The starting design is a nanobody (VHH) that sits against an AAA family ATPase from Ignatzschineriaceae, or possibly a single domain of that protein, using its CDR loops and part of its framework. All structures and outcomes here come from a structural model: they are plausible predictions, but none has been verified by experiment.

Target sequence: MKIAIVGPSGVGKSTIAAALGSHYAIKAYEFDAIYWDLTQDNYVKNQEEVMSHQITLILKQNEWIMEGAYDRRMMAFFEASSVIFRVKTPYSRIVFRLVKRYLLAKLTKKKPIESWKNTIELLKFSKKFEARLDHFFEENPVFLNKLVVVADAAECIETIDNLDCCGL

Starting design: QVQLQESGGGLVQPGGSLRLSCAASGDVSGIFDMGWYRQSPGKQRELVATILRGGSTYHVYSVKGRFTISRENAKNAWYLQMNSLKPEDTGVYYCHAFYKGLRHSWGQGTQVTVSS

Co-folded model of the target and the binder:
């Protein structure tokens, strides 16, 4: 089972990917870990050859979950997936999650974007990314036959599972 | 399982209209996405239009403005209204459903022929 999860930052993709990975015993990957060189202290993009190699290694696996706030970069995962979950949630919830992430990073000194200015830019990019996804699927309609809009992991599980309520 | 049956195909002159219907039966409560595909002789099956669970529709460029997908939830049916038909629109039209259990169902196909 090969699952792609797409949506803007703060929409809950990582939480959904982790929940599905635990529920189905499938390794969940973050596209950010492919896109960024995590050996650097700053946000440095990986070389194209490094990204392509990492994508190929994951795609060779029989099962995977890939989540990301990317459109064209994730195209190979969209093509290989059995389902594409587009995560949508009320914008106020996105704002809450991004602000919470900022506050936790500040309090714990973990290495994410730490400035309030960067948090505001993430909120702006989150809204712009929804419009980019609309446009991307309009240009790539082949993916629409396996696209499901979801708000949480429970909806993903309901989509995947074919269980009667009383059969378990 | 979801079973699909198309109807409404036929022979029509260029510029004419047809309305295709797809009736779904079986476990229809689990359908997420509904669509129409077509296959011209010697070509691969291609998407024509789709309607998502939330009601959003999509049409490929070659039919945009001429074809309209719609659905009737009370009847578990969806339709393709085809206006301003061209000879290029000739082919076998299939309805498609994506549903619970990550399953796909296809109809048997209905022939659409646009010829003078």
């Amino acid at each position: 089972m090969k699952i792609a999860i797409v949506g803007p930052s703060g929409v809950g993709k990582s939480t959904i990917a982790a929940a599905l990975g635990s529920h189905y015993a499938i390794k969940a990957y973050e596209f950010d870990a492919i896109y960024w060189d995590l050996t650097q202290d700053n946000y440095v993009k990986n070389q194209e050859e490094v990204m392509s190699h990492q994508i190929t290694l994951i795609l060779k696996q029989n099962e995977w979950i890939m989540e990301g706030a990317y459109d064209r970069r994730m195209m190979a995962f969209f093509e290989a997936s059995s389902v594409i979950f587009r995560v949508k949630t009320p914008y106020s919830r996105i704002v809450f999650r991004l602000v919470k992430r900022y506050l936790l990073a500040k309090l714990t000194k973990k290495k994410p974007i730490e400035s309030w200015k960067n948090t505001i830019e993430l909120l702006k990019f989150s809204k712009k990314f929804e419009a980019r996804l609309d446009h991307f699927f309009e240009e790539n309609p082949v993916f629409l036959n396996k696209l499901v809009v979801v708000a949480d992991a429970a909806e993903c599980i309901e989509t995947i599972d074919n269980l009667d309520c009383c059969g378990l | 399982q979801v079973q699909l049956q198309e109807s409404g195909g036929g022979l029509v002159q260029p510029g004419g209209s047809l309305r295709l219907s797809c009736a779904a039966s079986g476990d229809v409560s689990g359908i997420f996405d509904m669509g129409w595909y077509r296959q011209s002789p010697g070509k691969q099956r291609e998407l024509v239009a789709t309607i998502l669970r939330g009601g959003s529709t999509y049409h490929v460029y070659s039919v945009k403005g001429r074809f309209t997908i719609s659905r009737e939830n009370a009847k578990n049916a969806w339709y393709l209204q085809m206006n301003s038909l061209k000879p290029e629109d000739t082919g076998v039209y299939y309805c498609h459903a994506f549903y619970k259990g990550l399953r796909h169902s296809w109809g048997q196909g209905t022939q659409v022929t646009v010829s003078s």

Residues are numbered sequentially along each chain, not by an antibody scheme. The binder's framework and CDR2 cover a target helix and the loop after it: L47, T50 and Y58 lie over the target's E138, P141 and L144, and Y37 hydrogen-bonds to its N145. CDR3 reaches across the target's strand residues M1, V83 and V148 to a helix end at T159 and I160, with CDR1 alongside. Each variant below makes one swap in the parent sequence, meaning the best design so far, and is compared with it.

R103P replaces a CDR3 arginine that only grazes the target's N162. The swap is predicted to weaken binding greatly, and the variant has no reliable docked position. So slight a contact hardly explains the loss. More likely, proline, which restricts the backbone and removes its amide hydrogen, distorts the loop right beside the binder's L102 and H104.

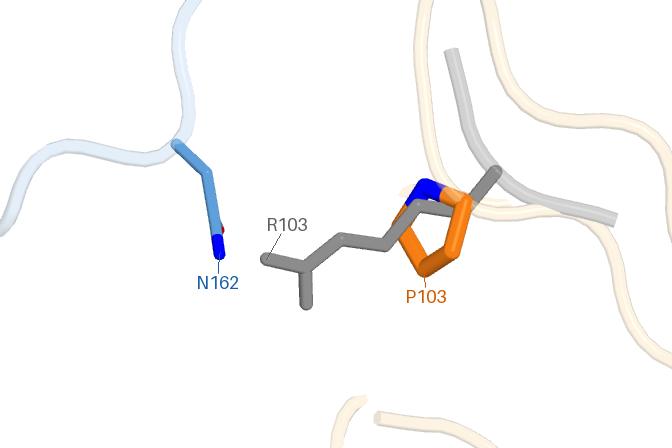
R103P laid onto the parent's pose near target N162, with the old side chain in gray, the new one in orange and target residues in blue. The close-ups each come from a single predicted structure, whose polar contacts are dashed; only those that persist from model to model count as bonds in the text.

F98S changes the CDR3 phenylalanine that rests on the target's V83, N145, K146 and V148. A large reduction in affinity is expected, and the model cannot place the binder with confidence. Serine is small and polar, so it probably leaves bare the valines and neighboring loop that the ring covered.

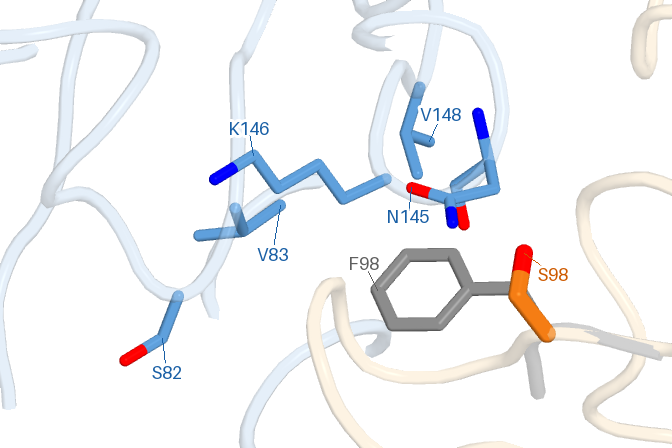
F98S laid onto the parent's pose, with target V83, N145, K146 and V148.

In CDR1, D33I substitutes isoleucine for an aspartate in marginal contact with the target's L144 and L147. Binding is predicted to weaken sharply, and no dependable pose emerges. Nearby leucines might seem to invite a hydrophobic partner, but they also have polar backbone groups, which isoleucine could bury without satisfying.

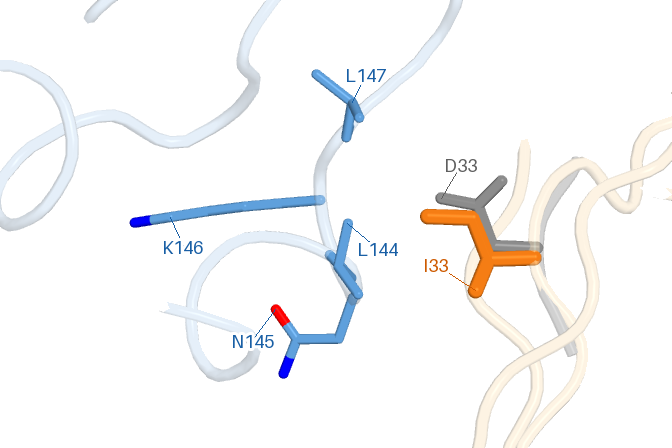
D33I laid onto the parent's pose, beside target L144 through L147.

D33L puts leucine in place of the same aspartate, at the edge of the target's L144 and L147. This is also expected to reduce affinity greatly, leaving the binder's placement uncertain. Leucine branches farther from the backbone than isoleucine, so the trouble is probably their shared nonpolar character more than one awkward shape.

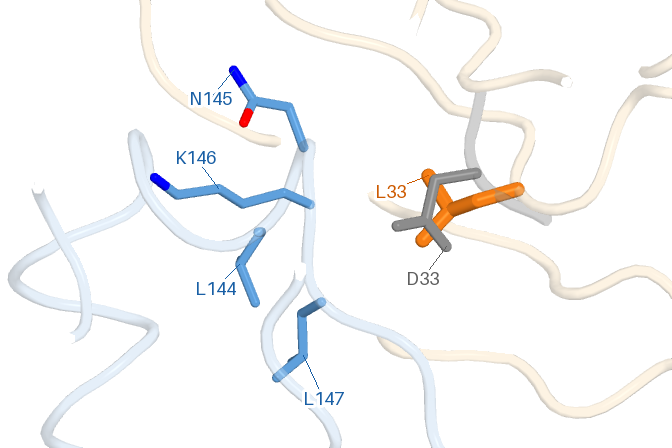
D33L beside target L144 through L147.

K100Y exchanges the CDR3 lysine that lies against the target's D161 for tyrosine. The prediction is for much weaker binding, with no well-defined complex. Lysine offers a flexible, positive side chain next to an acidic residue. Although no salt bridge is modelled there, a stiff, neutral ring may forfeit some general attraction or crowd the loop.

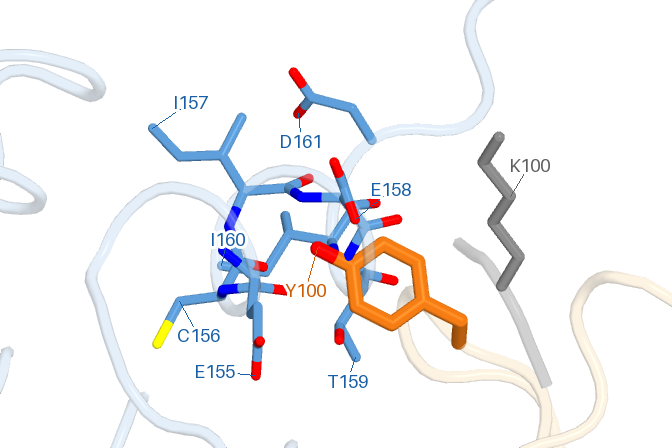
K100Y laid onto the parent's pose, with target E155 through D161.

F98Y adds a hydroxyl to the binder ring that contacts the target's V83, N145, K146 and V148. Affinity is expected to fall steeply, and the docking becomes unreliable. Together with the serine result, this suggests a closely fitted site. An aromatic ring is not enough if its tip carries a polar group that lacks room or a partner.

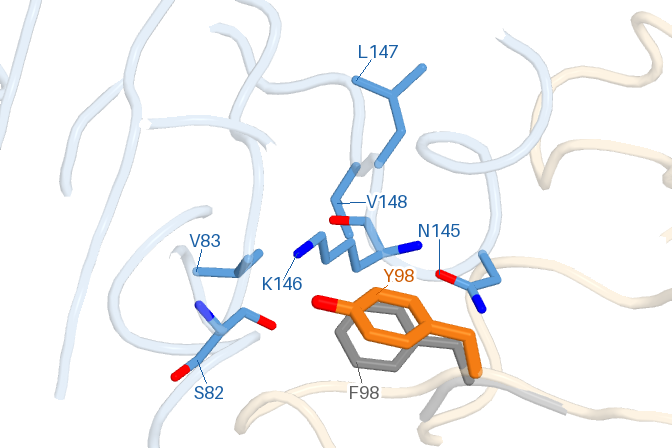
F98Y laid onto the parent's pose, with target S82, V83 and N145 through V148.

H96Y enlarges a CDR3 histidine that sits against the target's N145. It is predicted to weaken binding severely, and the model settles on no convincing arrangement. The binder's Y37, F98 and H104 also gather around that asparagine, so a longer ring may simply overfill the space.

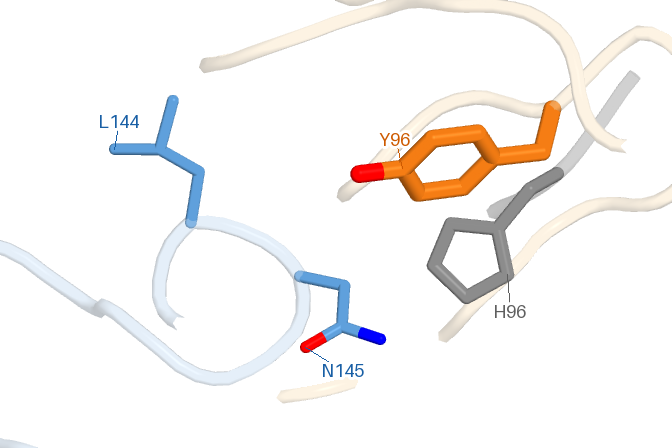
H96Y next to target L144 and N145.

F32T replaces the CDR1 phenylalanine that spans the target's V148 and T159. A much lower affinity is expected, with no trustworthy pose. Threonine is probably too short to reach from the target's strand to its helix, and it offers far less nonpolar surface.

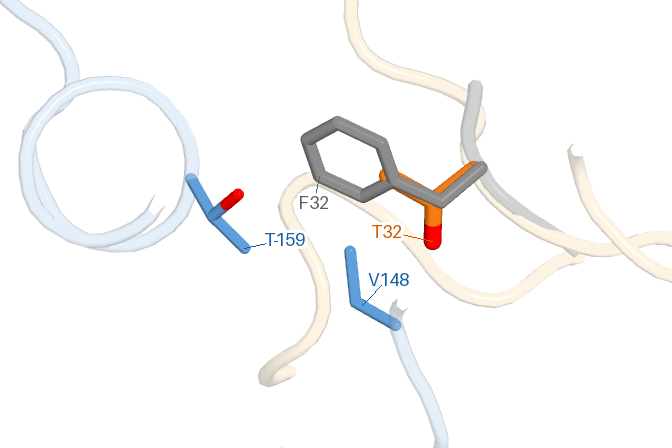
F32T laid onto the parent's pose, with target V148 and T159.

L52S shortens a CDR2 leucine that just brushes the target's L144 and L147. The model predicts greatly weakened binding and cannot dock the variant reliably. The direct contacts do not account for an effect this large. The leucine may support neighboring binder residues or shelter the edge of the interface from water.

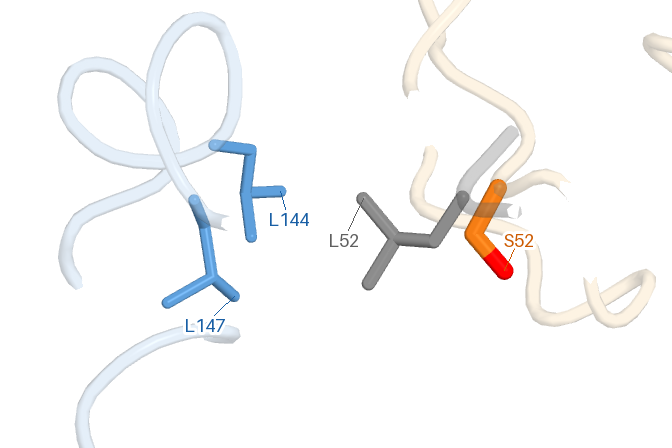
L52S laid onto the parent's pose, near target L144 and L147.

L102H alters the CDR3 leucine nestled among the target's M1, V83, T159 and I160. The swap is expected to reduce affinity drastically, and the binder's position is left unresolved. This patch is mostly aliphatic, which suits leucine. A flat, polar imidazole would likely fit less well and give up water with little in return.

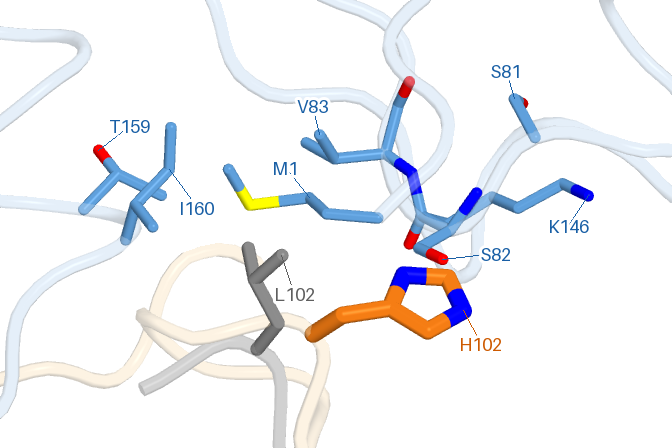
L102H laid onto the parent's pose, with target M1, V83, T159 and I160.

F98Q places glutamine where the binder's phenylalanine meets the target's V83, N145, K146 and V148. Far weaker binding is predicted, again without a credible pose. Glutamine has more reach than serine but lacks a broad nonpolar face. All three replacements bring a polar group to this site, which appears to prefer a plain hydrophobic ring.

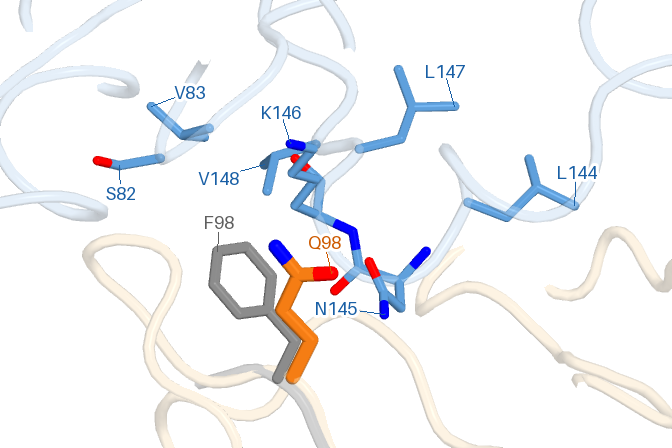
F98Q laid onto the parent's pose, with target V83 and L144 through V148.

F32L swaps the CDR1 ring lying on the target's V148 and T159 for leucine. Affinity is expected to drop substantially, and no firm binding geometry results. Since leucine fares poorly as well as threonine, hydrophobicity alone seems insufficient. The ring's length and flat shape probably matter, either against the target or in organizing the binder's loops.

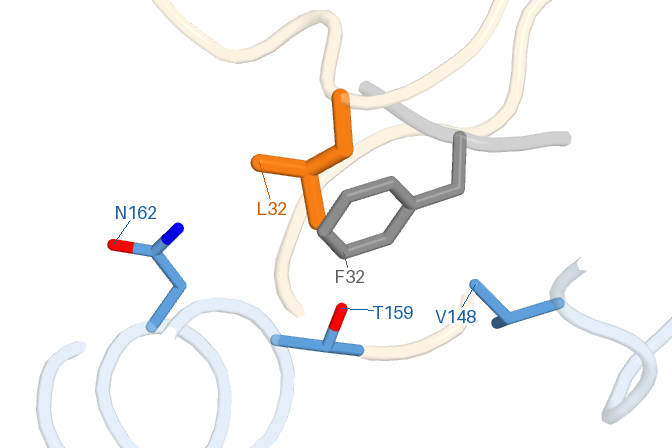
F32L with target V148, T159 and N162.

D33N turns the CDR1 aspartate that skims the target's L144 and L147 into its amide. This is predicted to strengthen binding greatly, and the variant becomes the parent sequence. N33 now hydrogen-bonds to the backbone of both target leucines. Asparagine is almost the same size as aspartate, but it is neutral and can donate hydrogen bonds as well as accept them. That likely lets it pair with backbone groups that aspartate matches poorly and that isoleucine and leucine side chains cannot bond to at all.

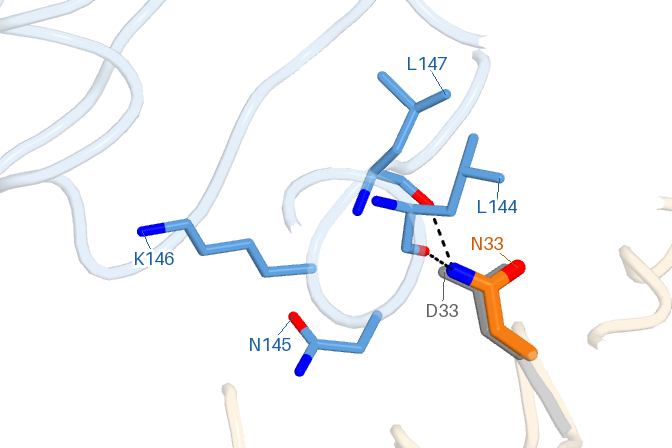
D33N beside target L144 through L147.

R103H, made with N33 in place, changes the CDR3 arginine that lightly touches the target's N162. Predicted affinity is essentially unchanged, so the parent sequence keeps R103. The histidine makes no lasting contact with the target. Arginine's charge and reach therefore seem dispensable, which fits the idea that proline's effect came through the backbone, although that swap was made in a different parent.

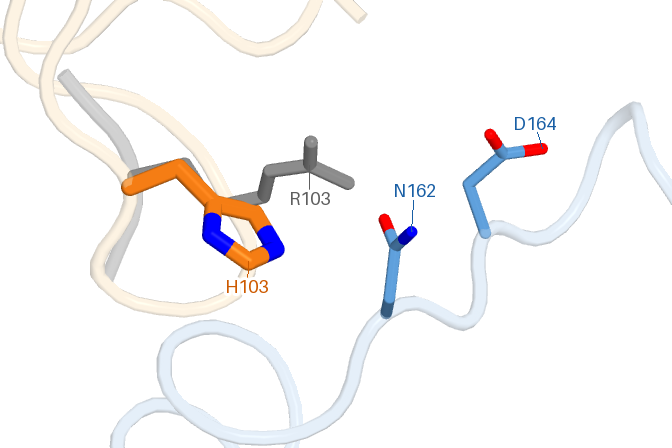
R103H near target N162 and D164.

G101K adds a side chain to the CDR3 glycine whose backbone hydrogen-bonds to the backbone of the target's T159. The swap is expected to reduce affinity, and it is not kept. The backbone bond survives and the lysine gains contact with the target's N162, so no lost interaction explains the result. Glycine may allow a loop conformation that is strained for lysine, at a cost the added contact does not repay.

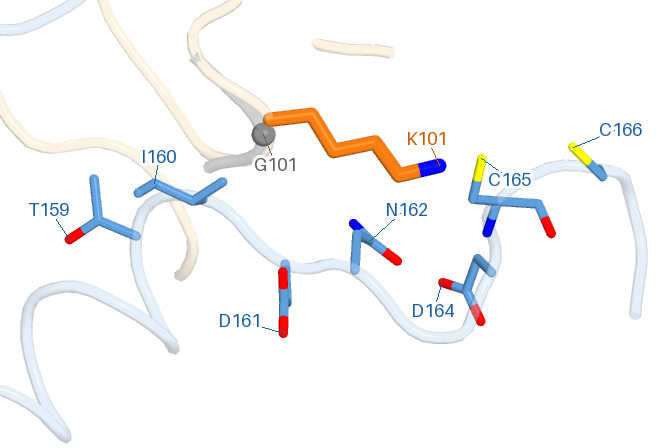
G101K with target T159 through N162 and D164.

N33R puts arginine in place of the CDR1 asparagine bonded to the backbone of the target's L144 and L147. Binding is predicted to weaken dramatically, and the model loses a clear placement for the binder. Arginine can donate hydrogen bonds too, but it is probably too long for this gap and brings a charge close to the target's K146. The position seems to need a compact, neutral, polar group.

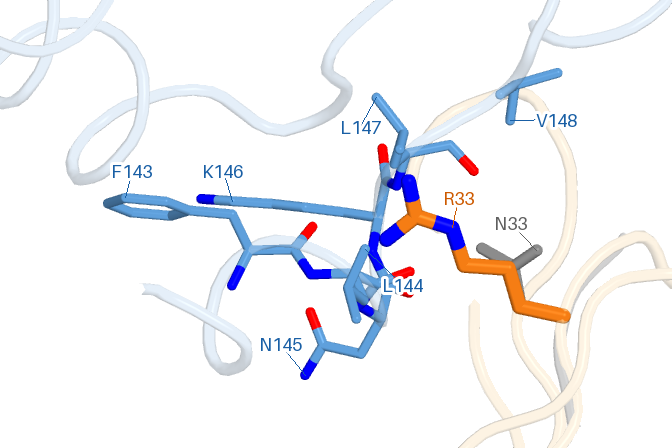
N33R laid onto the parent's pose, with target F143 through V148.

Y58W enlarges the CDR2 tyrosine, which in the current parent lies on the target's E138 and L144. The swap is expected to enhance affinity, and it is carried forward. W58 keeps those contacts, extends over P141 and hydrogen-bonds to the backbone of E138. The starting design's tyrosine had these same interactions, so tryptophan restores what the N33 parent lacked. Its broad indole probably covers the helix more fully while still offering a hydrogen-bond donor. Elsewhere, the binder's F32 loses contact with the target's V148 but stays on T159.

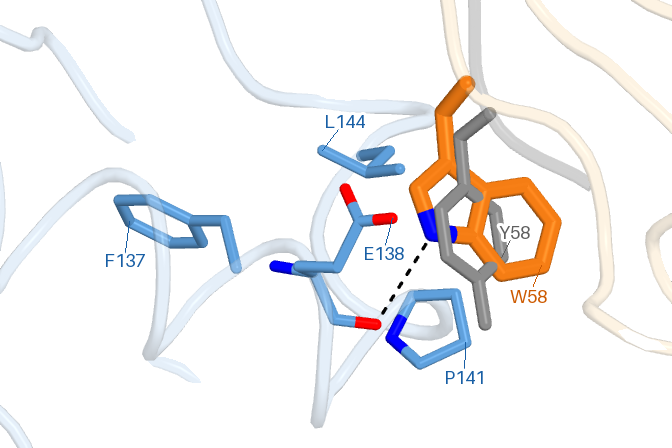
Y58W with target F137, E138, P141 and L144.

The best design overall is D33N+Y58W. It is predicted to bind far more strongly than the starting design, and its interface is modelled with confidence.

Final design: QVQLQESGGGLVQPGGSLRLSCAASGDVSGIFNMGWYRQSPGKQRELVATILRGGSTWHVYSVKGRFTISRENAKNAWYLQMNSLKPEDTGVYYCHAFYKGLRHSWGQGTQVTVSS

Some unchanged binder residues also sit differently than at the start. R53 forms a salt bridge with the target's E158, L47 reaches the target's L144 as well as P141, and K100 is no longer among the clear contacts.

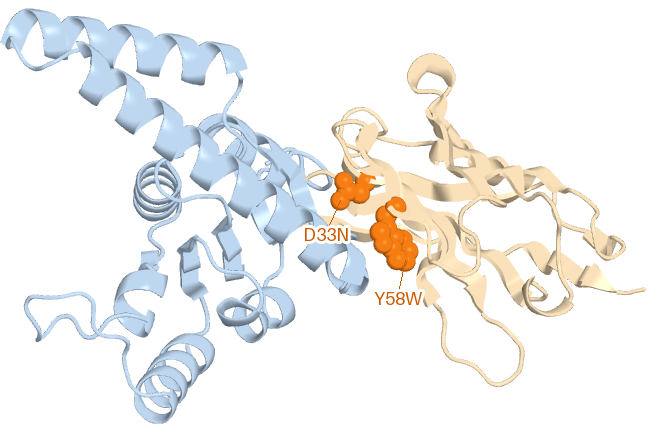
The whole final complex, with the target in pale blue, the binder in pale orange and the side chains that differ from the start as orange spheres.

For this target, the predictions favor a binder that pairs with exposed backbone and fits the nearby nonpolar patches closely. At binder position 33 they favor asparagine, bonded to the backbone of the target's L144 and L147. At 58 they favor tryptophan, a broad ring with a donor, across the target's E138, P141 and L144. The hydrophobic contacts are best served by phenylalanine at 98 over the target's V83 and V148, leucine at 102 among its M1, V83 and I160, and phenylalanine at 32 against its T159. Glycine is preferred at 101, where the two backbones meet, and histidine at 96 beside the target's N145. The binder's Y37, L47, T50, R53 and H104 complete the modelled interface but were never varied.

The predictions argue against aliphatic or charged side chains at 33, polar groups at 98 or 102, smaller residues at 32, tyrosine at 96 or 100, and lysine at 101. Light contact is also no guarantee that a position is free to change: L52 is best kept, and position 103 accepts histidine but is predicted to tolerate proline poorly.